How does an antibody hold a surface that is greasy in the middle and strongly negative around it? Oily side chains suit the center but offer nothing to the acids, while positive side chains suit the acids but pay a price for giving up water. The target here is an acyl carrier protein from Novosphingobium sp. B1, one of a family of small helical proteins that carry acyl chains during fatty acid synthesis.

Target: MTLPDYITRYLRNPLICPRQDRITDPLATWSDLGMHDGARDLARWEIAMLIEDETGCPMIADDVIEKWETLADVAEAAMWFEGVVV

Starting design, heavy chain then light chain: VH: EVQLVESGGGVVQPGRSLRLSCAASGFTFSNYSMHWVRQAPGKGPEWVAVIRSNGSDKHSADSVKGRFTISRDNSFNTLYLQMNSLGPEDTAVYYCARSRSGSIKYLPLIRFDFWGQGTLVTVSS VL: QSVLTQPPSVSGAPGQRVTISCTGSSSNIGDDNYVHWYQQLPGRAPKLLIFDYNRRHSGVPDRFSGSKSGTSASLAITGLQTEDEAYYYCQSADTSLNALVFGGGTKVTVL

Predicted structure:
């Protein structure tokens, strides 16, 4: 399970993701990436916007986004929305 | 090409009302949150209000809360701002702007990837 | 008074580097809220230049860059060109105000 390039480019910004060494671990949580509390929510919603922009899908519902806990969750979501818009 | 065209600005007396419109084209309007941002002469921009793509989630700056109402009609790709009880402090160029996310909970990530040219509102006696 | 503080003006000769500061507080930039930058040419609408501290919007030359430290952010323009003469605004969100907030703007003058 791999993150799309546009999501990895976002995470490879040290101003955003403190634990650069954890980006390749699909089981990494937001906390494992060094993102706590508000930073986690910023990452969730920024990634949702990246998926929306890349795929052209409608705005992803908040309750869907709130369930993303690991990079695997994000990768699975991106794959789903890429397939739905085709 | 993406376009946002504001209209409805003008000169009005204090205490009066005015309704601004913003016509959108060149993108799927219903996929975007929409905002009003105003800029008084010689000053930086001031965010006024947001409405999410669903039309129901709204939030306004404290300076206009209770006086201004943002709304949208996704069938006609149009954003509105109803401005009541106008005062001299409301004199500004009013821009409409779009963002991919405008969740009331998550304002911290909001950025405006496109702005209209603006419409001038002057409140004077 | 703008919530975010920017210098009113900066200037430089063609080819030089200029920086524009954006000073906030613990309730905005210091609360890990993102910083975005806009360019406004005279008589034109603002356009997005830099977002998420340091990411360039599509079509923005790499001589524009952004950074963040503590409660402040900075926009740098290297290799200054005459077309860079414009107003520049920073924008973030403020948790205490529950609002989006802007700087007062900085005029860049190319000498």
């Amino acid at each position: 399970m791999t993150l799309p390039d546009y999501i990895t480019r976002y995470l490879r910004n040290p101003l955003i993701c403190p634990r650069q060494d954890r980006i390749t671990d699909p089981l990494a949580t937001w906390s494992d990436l060094g993102m706590h509390d508000g930073a986690r929510d910023l990452a969730r919603w920024e990634i949702a916007m990246l998926i929306e922009d890349e795929t052209g899908c409608p705005m992803i519902a908040d309750d869907v986004i709130e369930k993303w806990e690991t990079l695997a969750d994000v990768a699975e979501a991106a794959m789903w929305f890429e397939g739905v818009v085709v | 090409e993406v376009q946002l065209v504001e209209s409805g600005g003008g000169v009005v007396q204090p205490g009066r009302s005015l309704r601004l419109s913003c016509a959108a084209s060149g993108f799927t309007f219903s996929n975007y949150s929409m905002h009003w941002v105003r800029q008084a002469p010689g000053k930086g921009p001031e965010w006024v209000a947001v409405i999410r793509s669903n039309g129901s989630d709204k939030h306004s700056a404290d300076s206009v809360k209770g006086r201004f109402t943002i709304s949208r009609d996704n069938s006609f790709n149009t954003l509105y701002l109803q401005m009541n009880s106008l005062g001299p402090e409301d004199t500004a160029v009013y821009y409409c702007a779009r963002s991919r996310s405008g969740s009331i909970k998550y304002l911290p990530l909001i950025r405006f990837d496109f702005w209209g040219q603006g419409t001038l509102v002057t409140v004077s006696s | 008074q703008s919530v975010l503080t920017q210098p009113p003006s900066v200037s430089g000769a063609p080819g030089q580097r200029v920086t524009i500061s954006c000073t906030g507080s613990s309730s905005n930039i210091g609360d890990d809220n993102y910083v975005h930058w806009y360019q406004q040419l005279p008589g034109r609408a603002p356009k997005l230049l830099i977002f998420d501290y340091n990411r360039r919007h599509s079509g923005v030359p790499d001589r524009f860059s952004g950074s963040k430290s503590g409660t402040s952010a900075s926009l740098a323009i290297t290799g200054l060109q005459t077309e860079d003469e414009a107003y520049y605004y920073c924008q973030s969100a403020d948790t205490s105000l529950n609002a989006l907030v802007f700087g007062g703007g900085t005029k860049v003058t190319v000498l």

Everything here is calculated: the structures are predicted, and each verdict comes from a model's judgment of the interface, not from a laboratory measurement. Antibody residues are numbered sequentially along each chain.

On the target, L42, W45 and M49 form the oily center, with E46, E52, D53, D62 and E66 around it. In the starting design, the third heavy-chain loop (CDR-H3) covers much of this area, while the light chain reaches Y10, N13, L15 and E46. That design is the first template, and any substitution that improves on it is kept in the next.

## Trial 1: heavy-chain 106, light-chain 53

Heavy-chain Y106, in CDR-H3, lies against target D41 and W45. Light-chain Y53, in CDR-L2, rests on L15. What happens when Y106R and Y53F are made together?

Predicted affinity is essentially unchanged, so the template stays. R106 keeps W45 and gains a salt bridge with D62, while F53 still covers L15. Perhaps the new charge pairing only offsets what the tyrosine supplied.

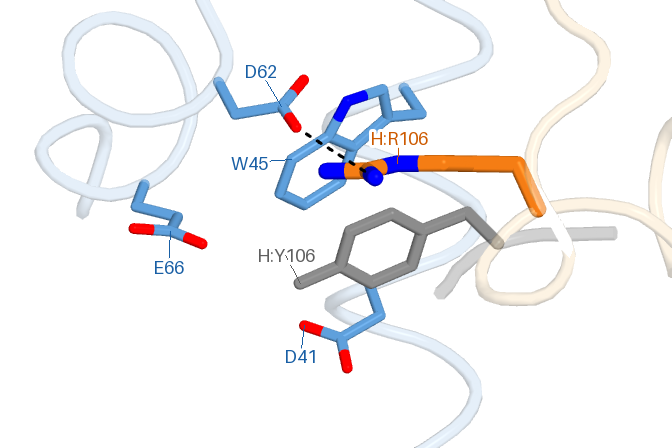
Heavy-chain Y106R, with the old side chain gray, the new one orange and target residues D41, W45, D62 and E66 blue. Here and below, any dashes link polar atoms that lie close in one sampled model; the text follows the consensus of the predictions, so the two can differ.

## Trial 2: heavy-chain 53, light-chain 34

Heavy-chain S53, in CDR-H2, makes only slight contact with target M59. Light-chain Y34, in CDR-L1, hydrogen-bonds to Y10 and lies against L42 and E46. Can the pair S53D and Y34Q do better?

The calculation disfavors the pair, and the template stays. Neither new side chain is placed with confidence. Glutamine lacks the aromatic ring that covered L42, a likely cost, but the two effects cannot be separated.

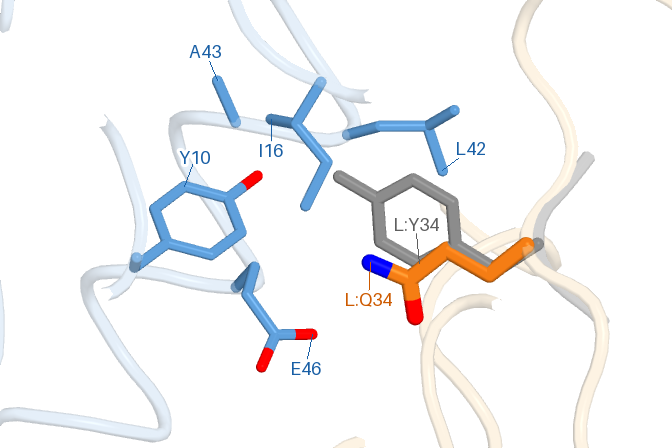
Light-chain Y34Q laid onto the earlier design's pose, near target Y10, I16, L42, A43 and E46.

## Trial 3: light-chain 32

Light-chain D32, in CDR-L1, only grazes target L42. Would the large aromatic ring of D32Y make more of this oily neighbor?

Computed binding goes down, and D32 remains. The model finds no dependable position for the tyrosine, so there are no new contacts to read. Its much greater size may be hard to accommodate here.

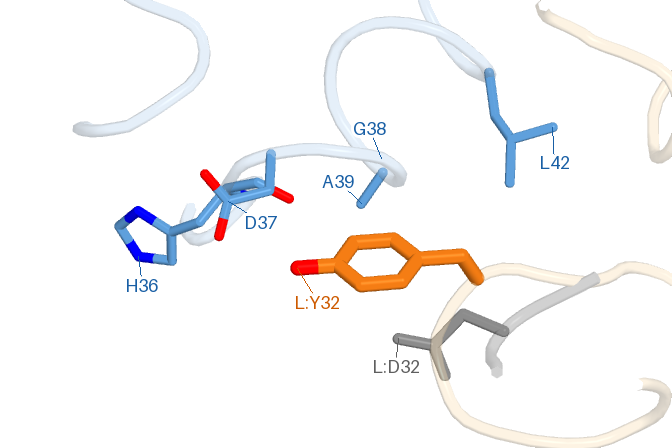
Light-chain D32Y laid onto the earlier design's pose, near target H36, D37, G38, A39 and L42.

## Trial 4: heavy-chain 101, light-chain 54

Heavy-chain S101, in CDR-H3, has slight contact with target M49 and M59. Light-chain N54, in CDR-L2, hydrogen-bonds to N13. What do S101R and N54S do together?

Predicted affinity rises, and both substitutions enter the template. R101 reaches W45, M49 and M59, forms a salt bridge with E52 and hydrogen-bonds to the backbone of I60. S54 gives up the N13 bond and only brushes L15. The arginine's charge and length plausibly account for the gain, though no variant tests it alone.

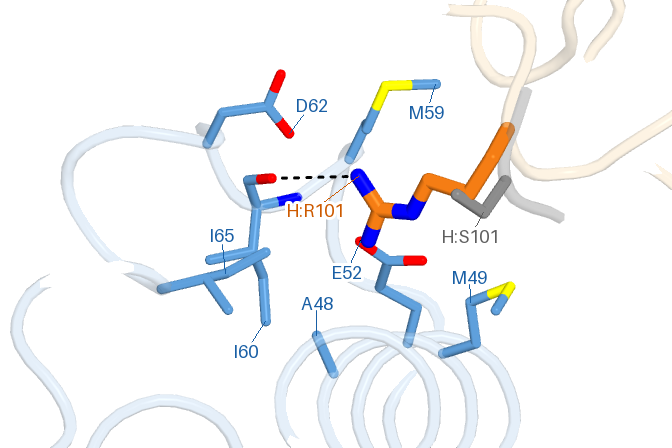
Heavy-chain S101R, near target A48, M49, E52, M59, I60, D62 and I65.

## Trial 5: heavy-chain 111

Heavy-chain R111, in CDR-H3, forms a salt bridge with target E46 and touches M49. Can a small, neutral side chain, R111S, stand in for it?

There is a large predicted loss, and R111 stays. The serine has no reliable modelled position. Since this is the only substitution, the loss belongs to it, and the likely reason is that serine has no charge to pair with E46.

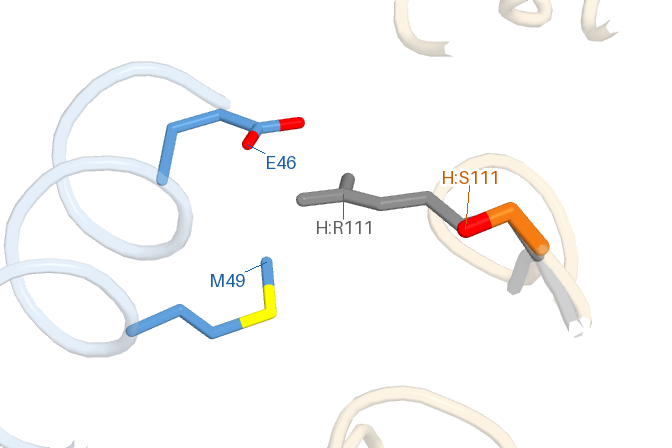
Heavy-chain R111S laid onto the earlier design's pose, near target E46 and M49.

## Trial 6: heavy-chain 31 and 101

Heavy-chain N31, in CDR-H1, lightly touches target G56, C57, P58 and M59. R101 holds E52, the backbone of I60, and the side chains of W45, M49 and M59. Does the interface tolerate N31D with R101K?

Predicted affinity falls sharply, and the template is unchanged. Neither replacement is confidently placed. Lysine keeps the positive charge but cannot form as many hydrogen bonds as arginine, which may matter. The acid at 31 could equally be responsible.

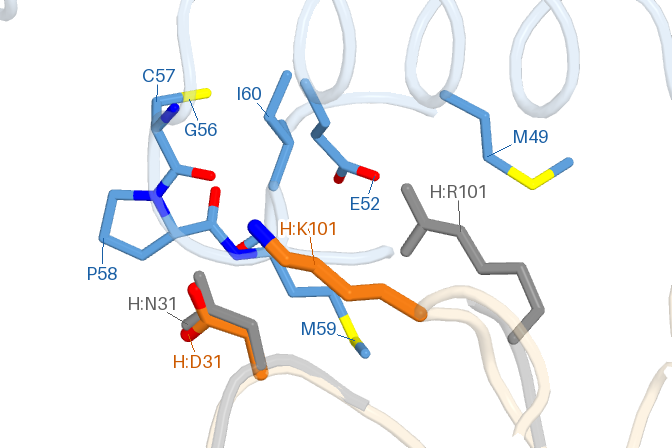
Heavy-chain R101K and N31D laid onto the earlier design's pose, near target M49, E52, G56, C57, P58, M59 and I60.

## Trial 7: heavy-chain 104 and 106

Heavy-chain I104, in CDR-H3, has no steady contact with the target. Y106 now lies against W45 and D62 and hydrogen-bonds to E66. What follows from I104P and Y106Q?

The pair is favored by the calculation, and both join the template. P104 still touches nothing on the target, while Q106 stays on W45 and hydrogen-bonds to D62. Heavy-chain K105 also comes to rest on W45. Glutamine's polar end suits an acid such as D62, but the proline's share is unknown.

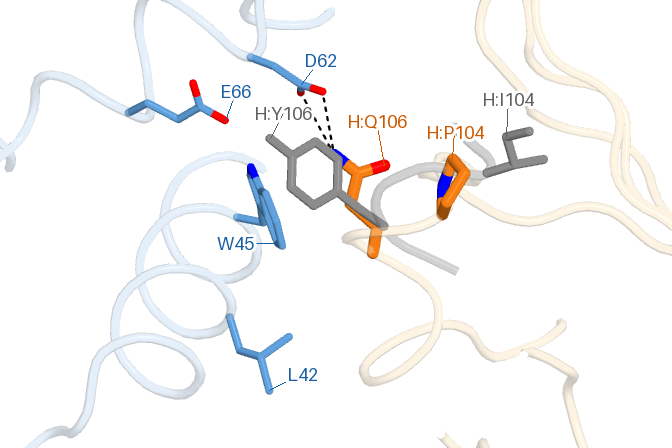
Heavy-chain Y106Q and I104P, near target L42, W45, D62 and E66.

## Trial 8: heavy-chain 53

Heavy-chain S53 still has only slight contact with target M59. Would S53Y, with a ring to cover that methionine, add to the binding?

Computed binding drops by a wide margin, and S53 stays. The tyrosine does cover M59, yet heavy-chain R101 loses M49 and K105 loses W45. The larger side chain probably disturbs its neighbors more than its own contact repays.

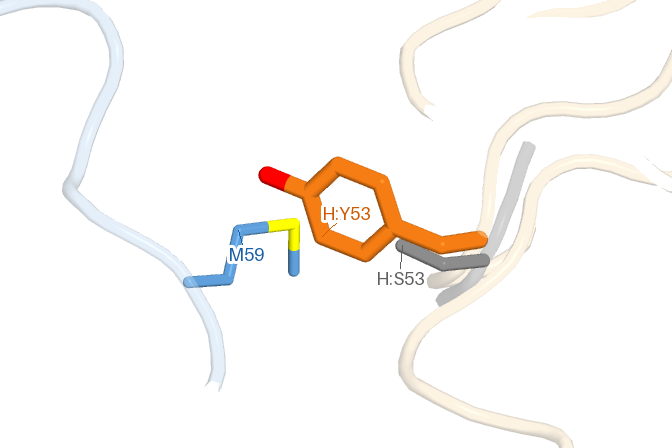
Heavy-chain S53Y, near target M59.

## Trial 9: heavy-chain 108

Heavy-chain P108, in CDR-H3, sits on target L42. Valine is also oily and of similar size, so is P108V a harmless exchange?

It is strongly disfavored by the calculation, and the proline remains. V108 has no trustworthy position in the model. Oiliness alone seems not to be enough; proline's ring also stiffens the backbone, which may help hold the loop in shape.

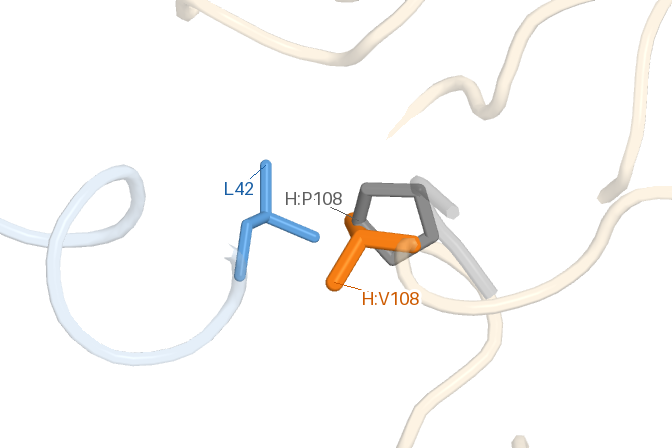
Heavy-chain P108V, near target L42.

## Trial 10: heavy-chain 100, light-chain 52

Heavy-chain R100, in CDR-H3, forms salt bridges with target E52 and D53 and touches M49. Light-chain D52, in CDR-L2, sits near E46, a like-charged neighbor. Does R100Y with D52H help by easing that repulsion?

Predicted affinity is far lower, and the template holds. Neither new residue is confidently placed. Tyrosine cannot replace arginine's charge beside two acids, a probable cause, although the contribution of D52H stays hidden.

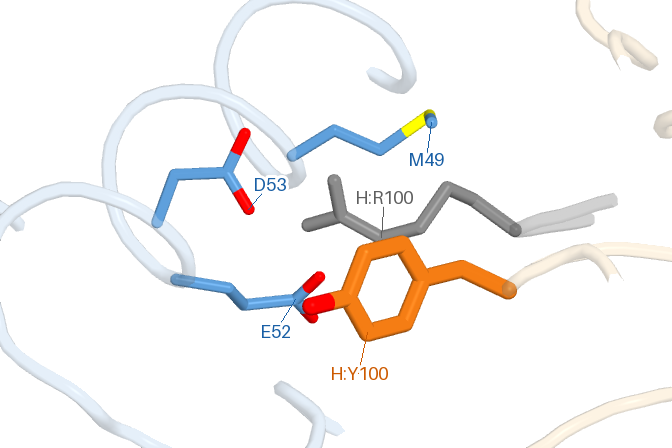
Heavy-chain R100Y, near target M49, E52 and D53.

## Trial 11: heavy-chain 106, light-chain 55

Heavy-chain Q106 touches target W45 and hydrogen-bonds to D62. Light-chain R55, in CDR-L2, pairs with E46 and lies on Y10. What if Q106R adds a charge while R55Y removes one?

A large predicted loss follows, and neither is kept. R106 gains salt bridges with D62 and E66; Y55 touches Y10, N13 and I16 and hydrogen-bonds to the backbone of Y10. These contacts look plentiful, so they do not explain the result. The lost R55 pairing with E46 is one candidate.

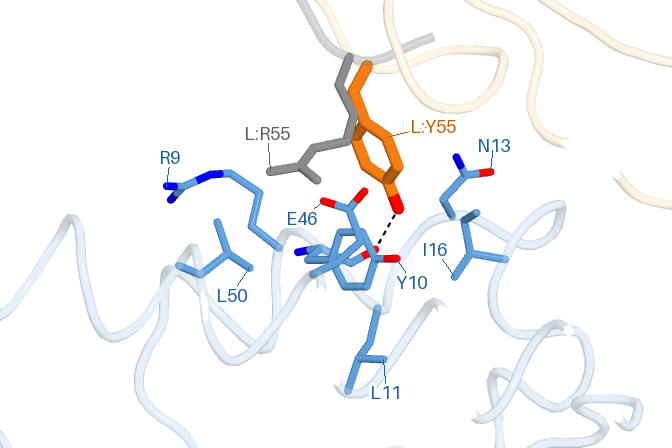
Light-chain R55Y, near target R9, Y10, L11, N13, I16, E46 and L50.

## Trial 12: heavy-chain 111, light-chain 34

Heavy-chain R111 pairs with target E46, and light-chain Y34 hydrogen-bonds to Y10 while covering L42 and E46. Can R111M and Y34S replace them?

Predicted affinity falls heavily, leaving the template as it was. The model places neither side chain with confidence. Methionine is long but uncharged, so the loss of the E46 pairing is again a reasonable suspect; the effect of Y34S cannot be read separately.

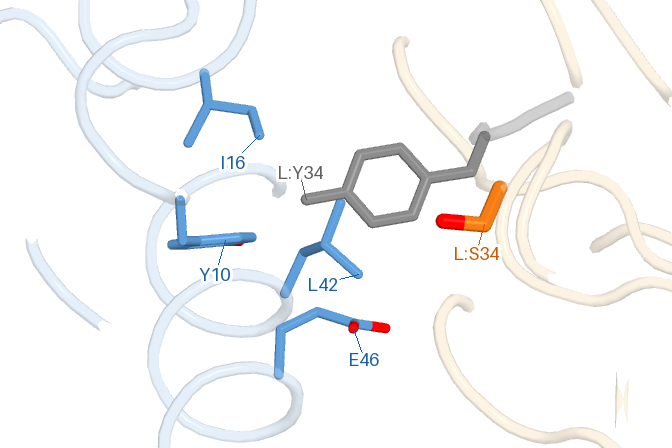
Light-chain Y34S, near target Y10, I16, L42 and E46.

## Trial 13: light-chain 34 and 54

Light-chain Y34 has the same contacts as before, and S54 now hydrogen-bonds to target N13. Is an oily Y34L, combined with S54P, enough for this corner?

Predicted affinity is lower, and both originals stay. L34 finds no steady partner, P54 only skims N13, and light-chain D32 loses H36. Leucine cannot make the tyrosine's hydrogen bond to Y10, which may contribute, but the pair is not separated.

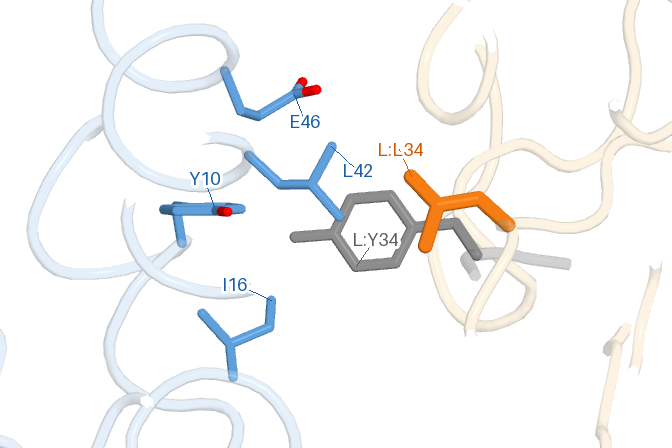
Light-chain Y34L, near target Y10, I16, L42 and E46.

## Trial 14: heavy-chain 108

Heavy-chain P108 still rests on target L42. If valine is no substitute, how does the polar, flexible P108Q fare?

Computed binding goes down steeply, and P108 is retained. Q108 still touches L42, but contacts elsewhere disappear: heavy-chain K105 with W45, light-chain Y53 with L15, and S54 with N13. As with valine, losing proline's stiffness is a plausible reason.

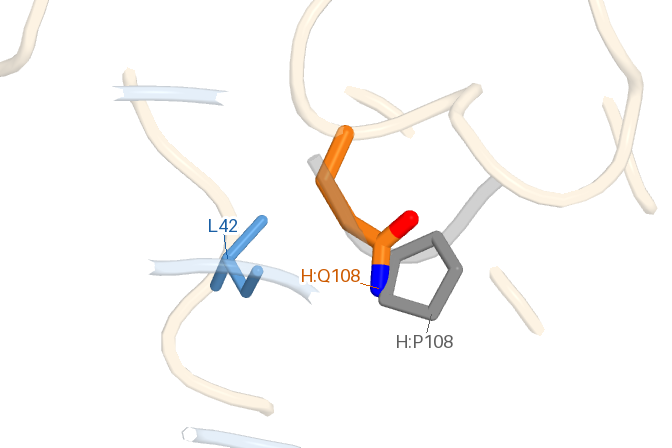
Heavy-chain P108Q, near target L42.

## Trial 15: light-chain 31

Light-chain D31, in CDR-L1, has no steady contact with the target. Can D31G matter at all?

It brings a predicted gain and enters the template. G31 touches nothing either, but neighboring D32 moves from H36 to G38 and A39, with a hydrogen bond to the backbone of A39. Heavy-chain P108 and L109 meanwhile lose L42. Glycine's flexibility may let D32 resettle, though the contacts do not settle the matter.

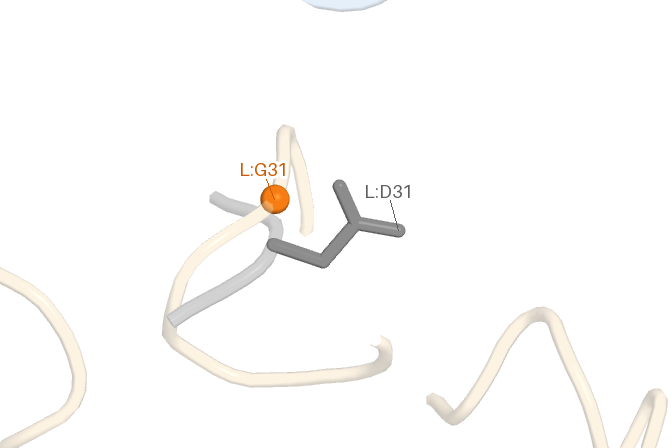
Light-chain D31G, with no target residue close enough to be drawn.

## Trial 16: heavy-chain 100

Heavy-chain R100 forms salt bridges with target E52 and D53, touches M49 and hydrogen-bonds to its backbone. Does R100K, which keeps the charge, keep the binding?

Predicted affinity barely moves, so the template stands. K100 retains M49 and D53 but loses the E52 pairing and the backbone bond, and light-chain R55 loses Y10 and E46. The preserved positive charge probably explains much of the tolerance.

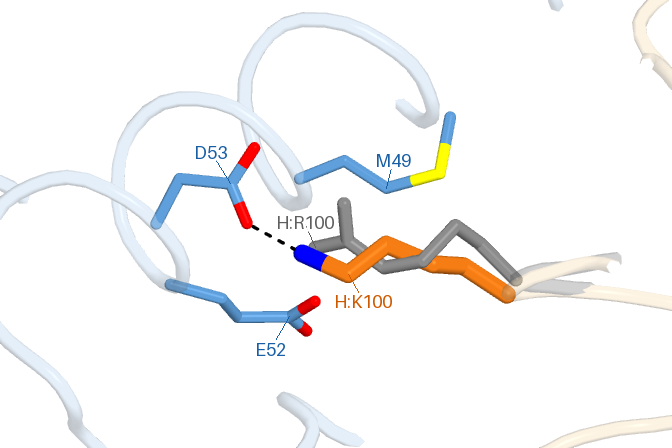
Heavy-chain R100K, near target M49, E52 and D53.

## Reading the whole site

The best design is the template from trial 15, with heavy-chain S101R, I104P and Y106Q and light-chain N54S and D31G. Its predicted affinity is far higher than the starting design's.

Final design, heavy chain then light chain: VH: EVQLVESGGGVVQPGRSLRLSCAASGFTFSNYSMHWVRQAPGKGPEWVAVIRSNGSDKHSADSVKGRFTISRDNSFNTLYLQMNSLGPEDTAVYYCARSRRGSPKQLPLIRFDFWGQGTLVTVSS VL: QSVLTQPPSVSGAPGQRVTISCTGSSSNIGGDNYVHWYQQLPGRAPKLLIFDYSRRHSGVPDRFSGSKSGTSASLAITGLQTEDEAYYYCQSADTSLNALVFGGGTKVTVL

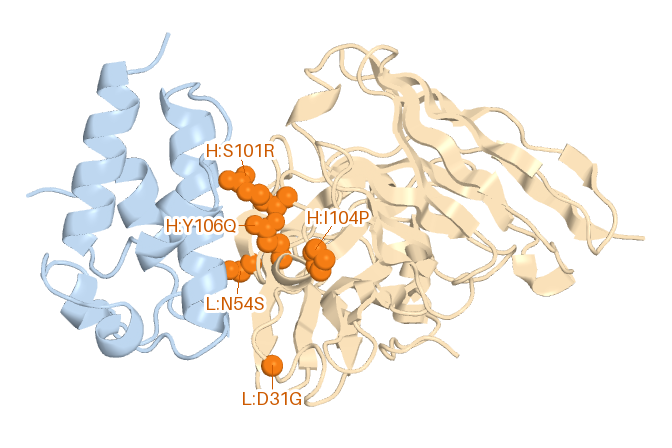
The whole final complex, target pale blue and binder pale orange, with the side chains that differ from the start as orange spheres.

The predictions favor positive charge facing the target's acids. Heavy-chain R111, opposite E46, has the clearest case, since serine alone brings a large loss. Position 100, near E52 and D53, accepts arginine or lysine; tyrosine fails there only in company with another substitution. Arginine at 101 appears in a favored pair, and lysine there in a strongly disfavored one, so its value is likely but not isolated. More charge is not always better: arginine at 106 brings no gain in either pair tried, while glutamine belongs to a favored one.

Shape matters as well. Heavy-chain P108 should stay proline, as both valine and glutamine cost much. Heavy-chain 53 should stay small: tyrosine is harmful alone, and aspartate is doubtful. On the light chain, Y34 is best left as an aromatic with a polar end, since all three replacements sit in losing pairs, though none is tested alone. D32 is preferred to tyrosine, and glycine beside it at 31 helps. R55 is worth keeping, with the same caution about paired evidence.

What the predictions advise against, then, is removing the charge that faces E46, loosening the loop at P108, or crowding heavy-chain 53 for the sake of one extra contact.